# An antibody Fv against a cupin domain-containing protein

The surface that the Fv covered on this cupin domain-containing protein was a patchwork of loops, short helices and strand residues, mixing nonpolar side chains with exposed charges. The complexes described here were modelled, so every binding outcome is a prediction rather than a measurement.

Target sequence: MIIRDLAECPVTDARDGTHLCELLHPSHFSGGVGVRFSLAHAYLEPGEVSYSHRLTGSHEVYYILSGTGVMHIGGETEPVCAGQAVYIPVGAVQYIENTGVERLIFLAIVDPMWVADGDERVG

Starting Fv: VH: QVQLVQSGAEVKKPGASVKVSCKAFGYTFTYYTIHWVRQAPGQGLEWVGWIWPIIGLTNYAQKFQGRVTMTRDTSISTAYMELSRLRSDDTAVYYCARSDPYYGSLDIWGQGTMVTVSS VL: DIQMTQSPSSVSASVGDRVTIACRASESIDNDLNWYQQRPGKAPQLLIYAADILASGVPSRFSGSGSGTDFTLTINSLQPEDFATYYCQQSFTYPKTFGGGTKLEIK

This is the structural model for those sequences.
Amino acid sequence: MIIRDLAECPVTDARDGTHLCELLHPSHFSGGVGVRFSLAHAYLEPGEVSYSHRLTGSHEVYYILSGTGVMHIGGETEPVCAGQAVYIPVGAVQYIENTGVERLIFLAIVDPMWVADGDERVG
Amino acid sequence: QVQLVQSGAEVKKPGASVKVSCKAFGYTFTYYTIHWVRQAPGQGLEWVGWIWPIIGLTNYAQKFQGRVTMTRDTSISTAYMELSRLRSDDTAVYYCARSDPYYGSLDIWGQGTMVTVSS
Amino acid sequence: DIQMTQSPSSVSASVGDRVTIACRASESIDNDLNWYQQRPGKAPQLLIYAADILASGVPSRFSGSGSGTDFTLTINSLQPEDFATYYCQQSFTYPKTFGGGTKLEIK
């Protein structure tokens, strides 16, 4: 049984400028975890904006846990809030901003699992 | 133990093609990207490109576009690099290397494959 | 493309010396810099990643520092097995360019 506790997950600054910890990544477990996606817990402080980037070989889903923000995918812009899932297609240039007064907290699901070589900063 | 084992040295004539293999041991092949790096005699390291074995996605240095093809066979945990229309200045040791998924650093290298291109 | 400039191109030093090798990027690469050691006739080996993190099994006499455009590799108390060529590499953007190398010769 594998349980990953957010309280014991070190937060680092991601390549896109979000504050995150990787809860599950297949490469971290001997024998793997049977899935090909990775799961991270991420947040932005009020007024923060992630850097534009794209995943060249992976689909990405953000699930908003708390807060409000604005999602940018390609040329499209939409407000987001808790309880929403955001699909980000392979290769799409994207960034997210926290327009609220509280942390914008979300899960990032990347399929296949996130790899640094597949994450390109744009601009 | 984690290692990459490459195919043996090749001697080719100009205009021919070469295909170098790189077999992975001791880790889950599809979890890591594989990079190819070459080194001409007495020269520095030159990045050729990479392949992501899980989906077969490739990224080639501009210099090699149109001449290099990277493939893999996940059933035998093996990556391949094929270079066509060989020239004498393609004479080099060709390395495969595994890239760490978080840092992108090349943490495990194959032993290298000498490719000699001569008339 | 990001150009990586190493200096010096070669250095001669004695066992026990402290040696410092510099690497400069043509534009900011944050801390996405790797150092490799290549002994004669061998494949390169990762020494340092993320500018200052030692790879597994690398002796503590090696250290890295820097961010942005200016980076250094330091070897404290040089040992005979440290005779090699050292390369920096940026992993910030494609193509993942290498520095020209620094050859360390042991007197």

Numbering runs sequentially along each chain. At the start, heavy-chain CDR-H2 lay over target P112, M113 and V115, while the light chain met target R15 and R121. Side chains from both chains converged on target D117, in a short helix.

## The light chain and the target's charges

Step 1 made light-chain K96R in CDR-L3, which was expected to give a stronger binder. The lysine had sat near target R15, a like charge, whereas the arginine formed a salt bridge with target D117. Its longer reach and broad guanidinium group probably gave better access to the carboxylate. This became the running best.

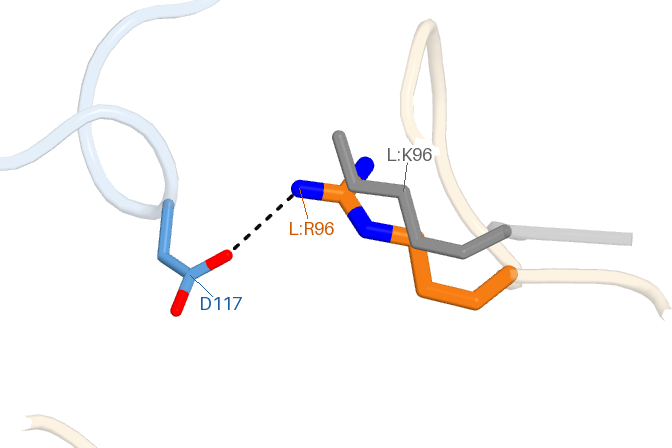
Light-chain K96R beside target D117, with the old side chain gray, the new one orange and the target blue. Here and below, any dashes link polar atoms that lie close in one sampled model; the text follows the consensus of the predictions, so the two can differ.

Step 2, light-chain D30L in CDR-L1, left predicted binding about the same and was not kept. A salt bridge to target R121 gave way to a glancing contact, which suggested that this ion pair contributed little overall.

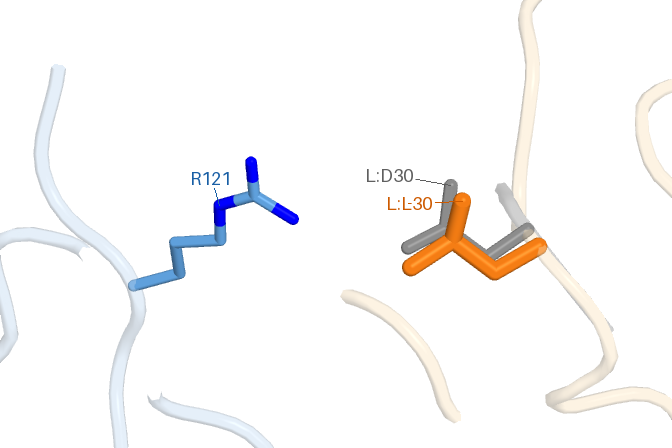
Light-chain D30L beside target R121.

## The heavy chain over target P112 to D117

Step 3 combined heavy-chain T33Q/I54D/S99R, and the variant was far less likely to bind, by the model. Heavy-chain T33 and S99 had both hydrogen-bonded to target D117, and I54 had rested against target R36, P112 and M113. The variant could not be placed reliably and was dropped. Crowding around D117 was plausible, but no single edit could be blamed.

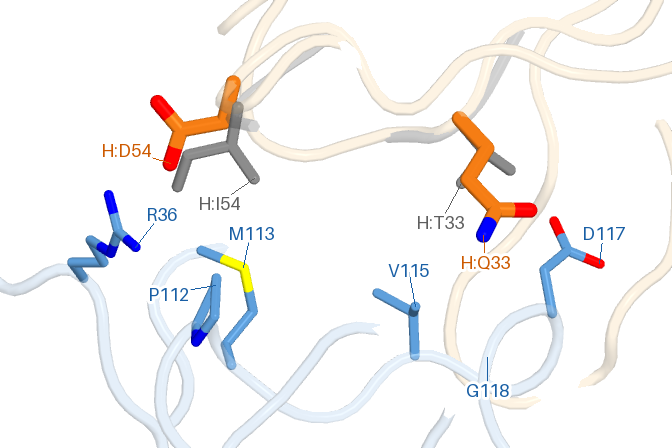
Heavy-chain I54D and T33Q laid onto the earlier pose, near target R36, P112, M113 and D117.

In step 4, heavy-chain W50Y was expected to make a much weaker binder and was set aside. Like the tryptophan, the tyrosine lay against target D117, and it added a hydrogen bond to that residue's backbone. Light-chain Y94 gained a hydrogen bond to D117 but lost contact with target E120. These contacts did not explain so large a drop; perhaps the broader indole filled the space better.

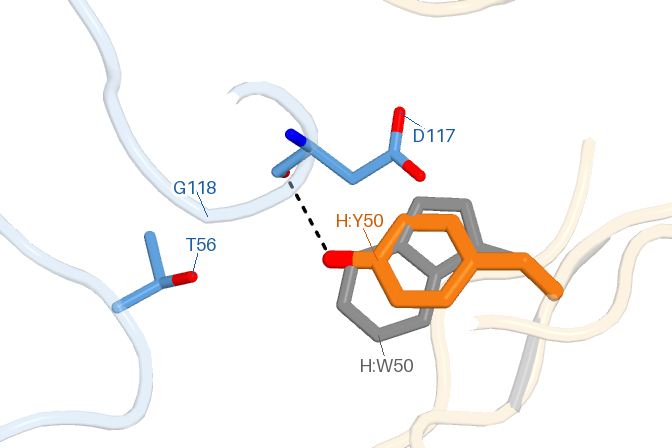
Heavy-chain W50Y with target T56, D117 and G118.

Step 5 tried heavy-chain W52V, which the model rated far less likely to bind. The tryptophan had spanned target loop residues G57, P112, M113 and V115, a reach that valine presumably could not match. No dependable binding arrangement emerged, and the tryptophan stayed.

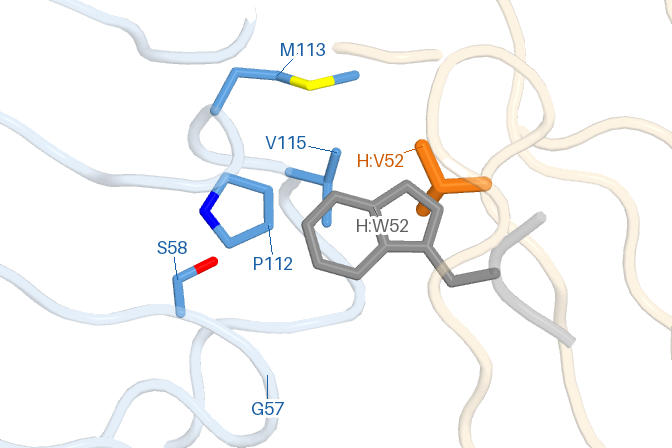
Heavy-chain W52V with target G57, P112, M113 and V115.

Step 6, heavy-chain W52I, was also expected to be a much weaker binder, again with no reliable placement. Isoleucine is strongly hydrophobic, so its rejection suggested that these target loops needed a broad, flat ring as well as nonpolar character.

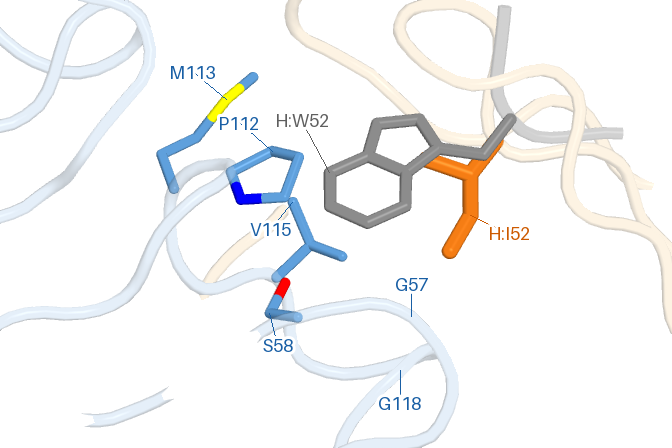
Heavy-chain W52I with target G57, P112, M113 and V115.

## CDR-H3 and target W114

With heavy-chain Y102F in step 7, the Fv was more likely to bind, by the model, and became the running best. The tyrosine had contacted target H28 and W114. Phenylalanine kept both and added target E22 and H25, while heavy-chain Y31 picked up contact with target G32. Losing the hydroxyl may have let the ring settle closer without burying a polar group.

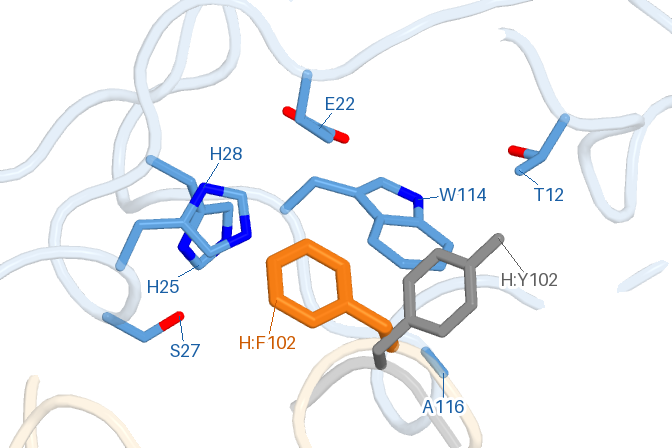
Heavy-chain Y102F among target E22, H25, H28 and W114.

## CDR-H2, CDR-H3 and the light-chain flank

Step 8 joined heavy-chain W52F/I54Y with light-chain S91W, for an expected weaker binder that was not kept. Heavy-chain F52 retained only target V115 from the tryptophan's footprint, although Y54 added target M113 to its position's contacts with R36 and P112. Light-chain W91 kept the backbone hydrogen bond to target R15 and leaned on R15 and A116, while light-chain Y94 lost its packing against target D117. The smaller ring at 52 was a reasonable suspect given the earlier steps, but it was not isolated.

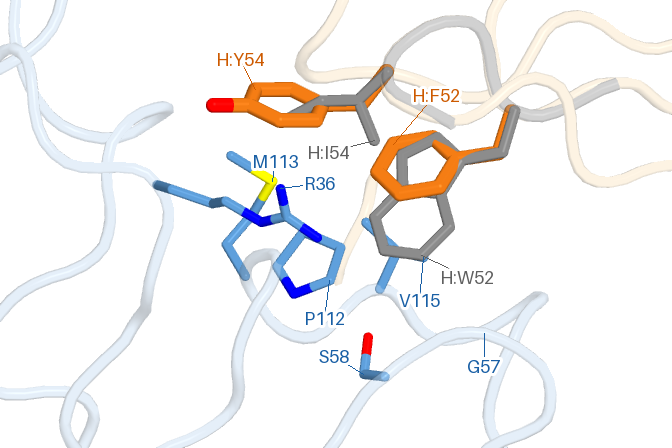
Heavy-chain W52F/I54Y with target R36, P112, M113 and V115.

Step 9, light-chain I53K in CDR-L2, made no appreciable difference to predicted binding. Neither side chain held a steady contact with the target, so the new charge probably had nothing to act on. The running best stood.

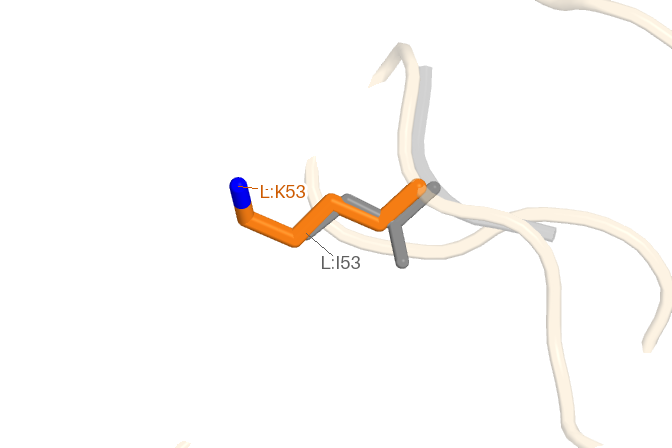
Light-chain I53K, with no target residue close enough to be drawn.

Heavy-chain I54W/P101V/G104K, in step 10, was about as likely to bind as the running best, by the model, and was not adopted. W54 stayed against target R36 and exchanged P112 for M113. V101 lost target H25 but kept V115 and the backbone-to-backbone hydrogen bond with A116. K104 pressed against target A116, which the glycine had only grazed, and light-chain Y94 lost its packing against target D117. Gains and losses may have cancelled.

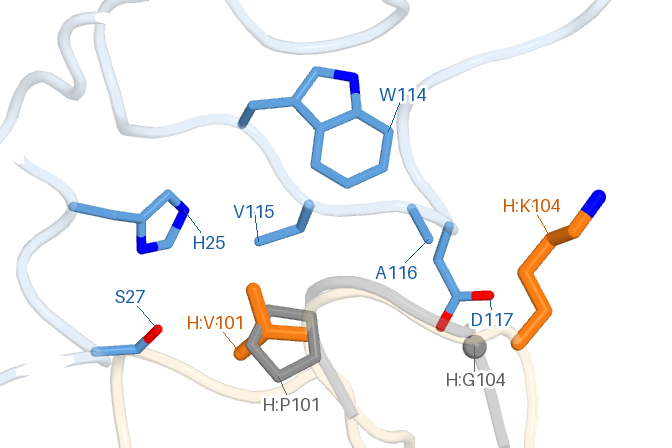
Heavy-chain P101V/G104K with target H25, V115, A116 and D117.

Step 11 paired heavy-chain G104A with light-chain D32E/S91T, and the result was expected to be a stronger binder. Light-chain D32 had formed a salt bridge with target R15 alone, whereas the longer glutamate bridged both R15 and R121. The backbone of light-chain F92 also gained a hydrogen bond to R121. Light-chain T91 preserved the backbone bond to R15, and heavy-chain A104 still only brushed target A116 and D117. The glutamate's reach offered a plausible explanation, though no edit was tested alone. All three entered the running best.

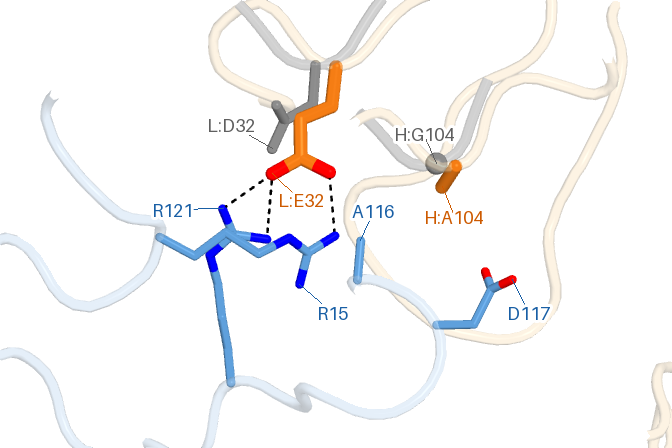
Light-chain D32E and heavy-chain G104A with target R15, A116, D117 and R121.

## Heavy-chain contacts with target D117 and P112

Step 12 introduced heavy-chain H35Y in CDR-H1, with essentially unchanged predicted binding. Tyrosine kept the histidine's hydrogen bond to target D117 and also packed against it, while light-chain Y94 lost its own packing there. One contact seemed to replace another, and the histidine was retained.

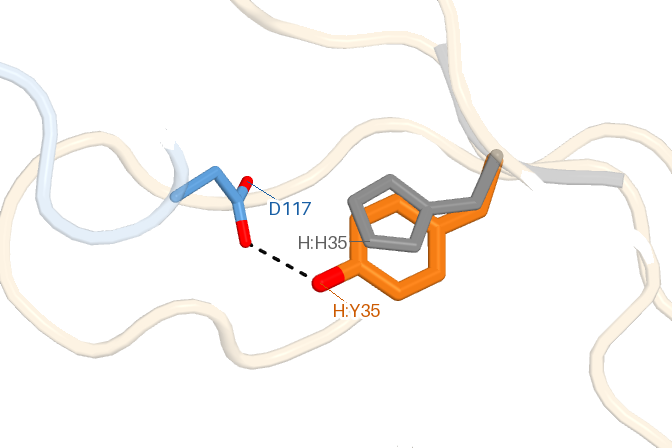
Heavy-chain H35Y beside target D117.

Heavy-chain I54L, step 13, was expected to bind neither more strongly nor more weakly, and was left out. Leucine held on to target P112 but lost R36, suggesting that the latter contact mattered little.

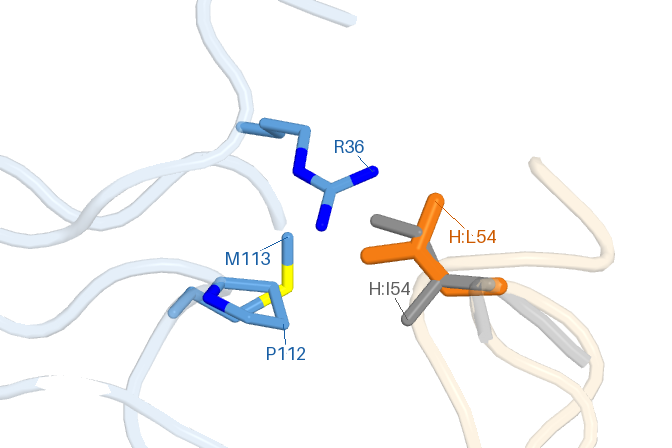
Heavy-chain I54L with target R36, P112 and M113.

Step 14 made heavy-chain S99K in CDR-H3, leaving the Fv far less likely to bind, by the model. The serine had hydrogen-bonded to target D117, and the lysine variant gave no trustworthy complex. A positive charge looks attractive beside an aspartate, but the long side chain probably did not fit, in keeping with the arginine-containing variant of step 3. Serine stayed.

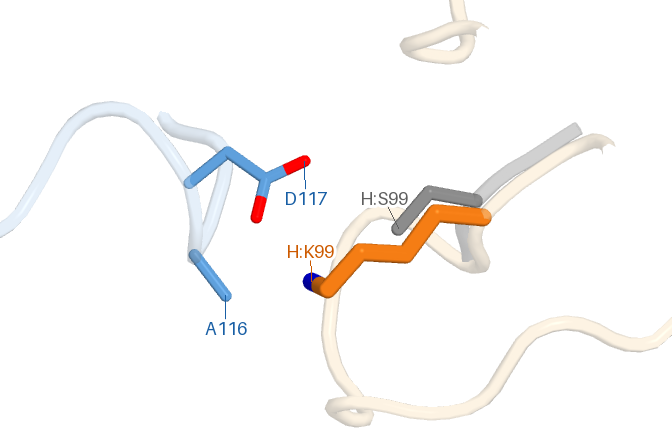
Heavy-chain S99K with target A116 and D117.

## Around the target's short helices

In step 15, heavy-chain F102W left the modelled likelihood of binding about level. The indole kept target E22 and W114 but traded H25 and H28 for A14 and L20. The larger ring apparently shifted the footprint without improving it, so phenylalanine remained.

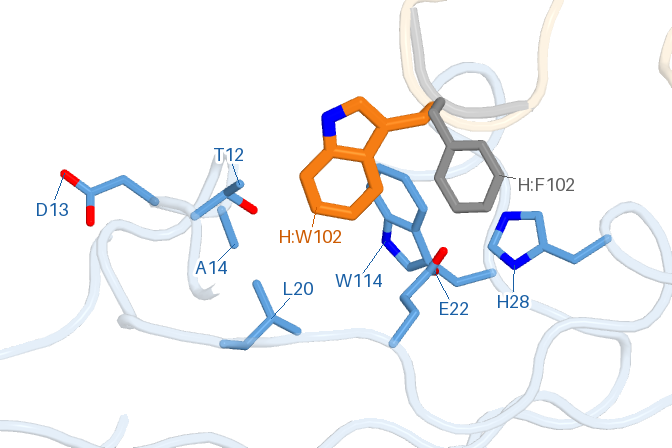
Heavy-chain F102W among target A14, L20, E22, H28 and W114.

Step 16 combined heavy-chain P101F/A104Y with light-chain Y94H and was expected to yield a much weaker binder. Heavy-chain F101 kept the proline's contacts and added target S27. Heavy-chain Y104 packed against target R15, A116 and D117, with hydrogen bonds to R15 and the A116 backbone. However, light-chain H94 only skimmed target D117 and E120, losing the tyrosine's packing and its hydrogen bond to the D117 backbone. Heavy-chain Y31, I55 and F102 also lost target S27, P112 and H28, respectively. Loss of the tyrosine, displacement by the new bulk, or both could have been responsible. The variant was discarded.

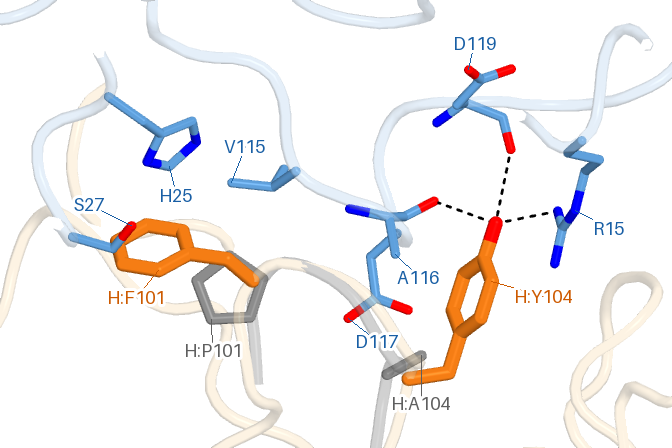
Heavy-chain P101F/A104Y with target R15, H25, S27, A116 and D117.

Step 17, heavy-chain Y32I, was predicted to bind about as well as the running best and was not carried forward. The tyrosine had only grazed target S27, and isoleucine made no lasting contact. Heavy-chain P101 lost target H25, apparently at little cost.

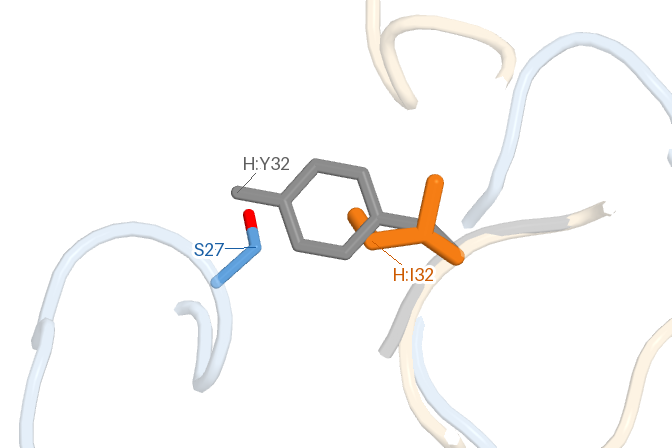
Heavy-chain Y32I beside target S27.

## The interface as a whole

The overall best was the design from step 11, carrying heavy-chain Y102F/G104A and light-chain D32E/S91T/K96R. It was expected to be a far stronger binder than the starting Fv.

Final Fv: VH: QVQLVQSGAEVKKPGASVKVSCKAFGYTFTYYTIHWVRQAPGQGLEWVGWIWPIIGLTNYAQKFQGRVTMTRDTSISTAYMELSRLRSDDTAVYYCARSDPFYASLDIWGQGTMVTVSS VL: DIQMTQSPSSVSASVGDRVTIACRASESIDNELNWYQQRPGKAPQLLIYAADILASGVPSRFSGSGSGTDFTLTINSLQPEDFATYYCQQTFTYPRTFGGGTKLEIK

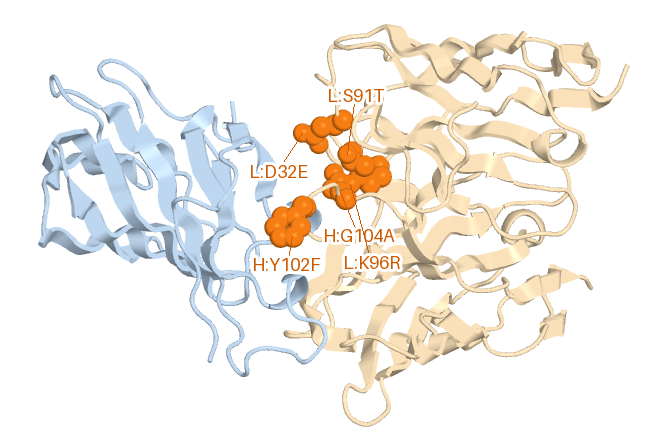
The whole final complex, with the target pale blue, the binder pale orange and side chains that differ from the start as orange spheres.

The predictions favored a close-fitting enclosure for target D117: hydrogen bonds from heavy-chain T33, H35 and S99, aromatic packing from heavy-chain W50 and light-chain Y94, and a salt bridge from arginine at light-chain 96. They also favored tryptophan at heavy-chain 52 over target P112, M113 and V115, and phenylalanine or tryptophan at heavy-chain 102 against target W114. Glutamate at light-chain 32 appeared to suit target R15 and R121, though that evidence came from combined edits.

Heavy-chain 32, 35 and 54 and light-chain 30 and 53 tolerated the single edits tried. The changes to avoid, by the model, were shrinking heavy-chain W50 or W52, putting a long basic side chain at heavy-chain 99, and adding bulky rings to CDR-H3 while replacing light-chain Y94.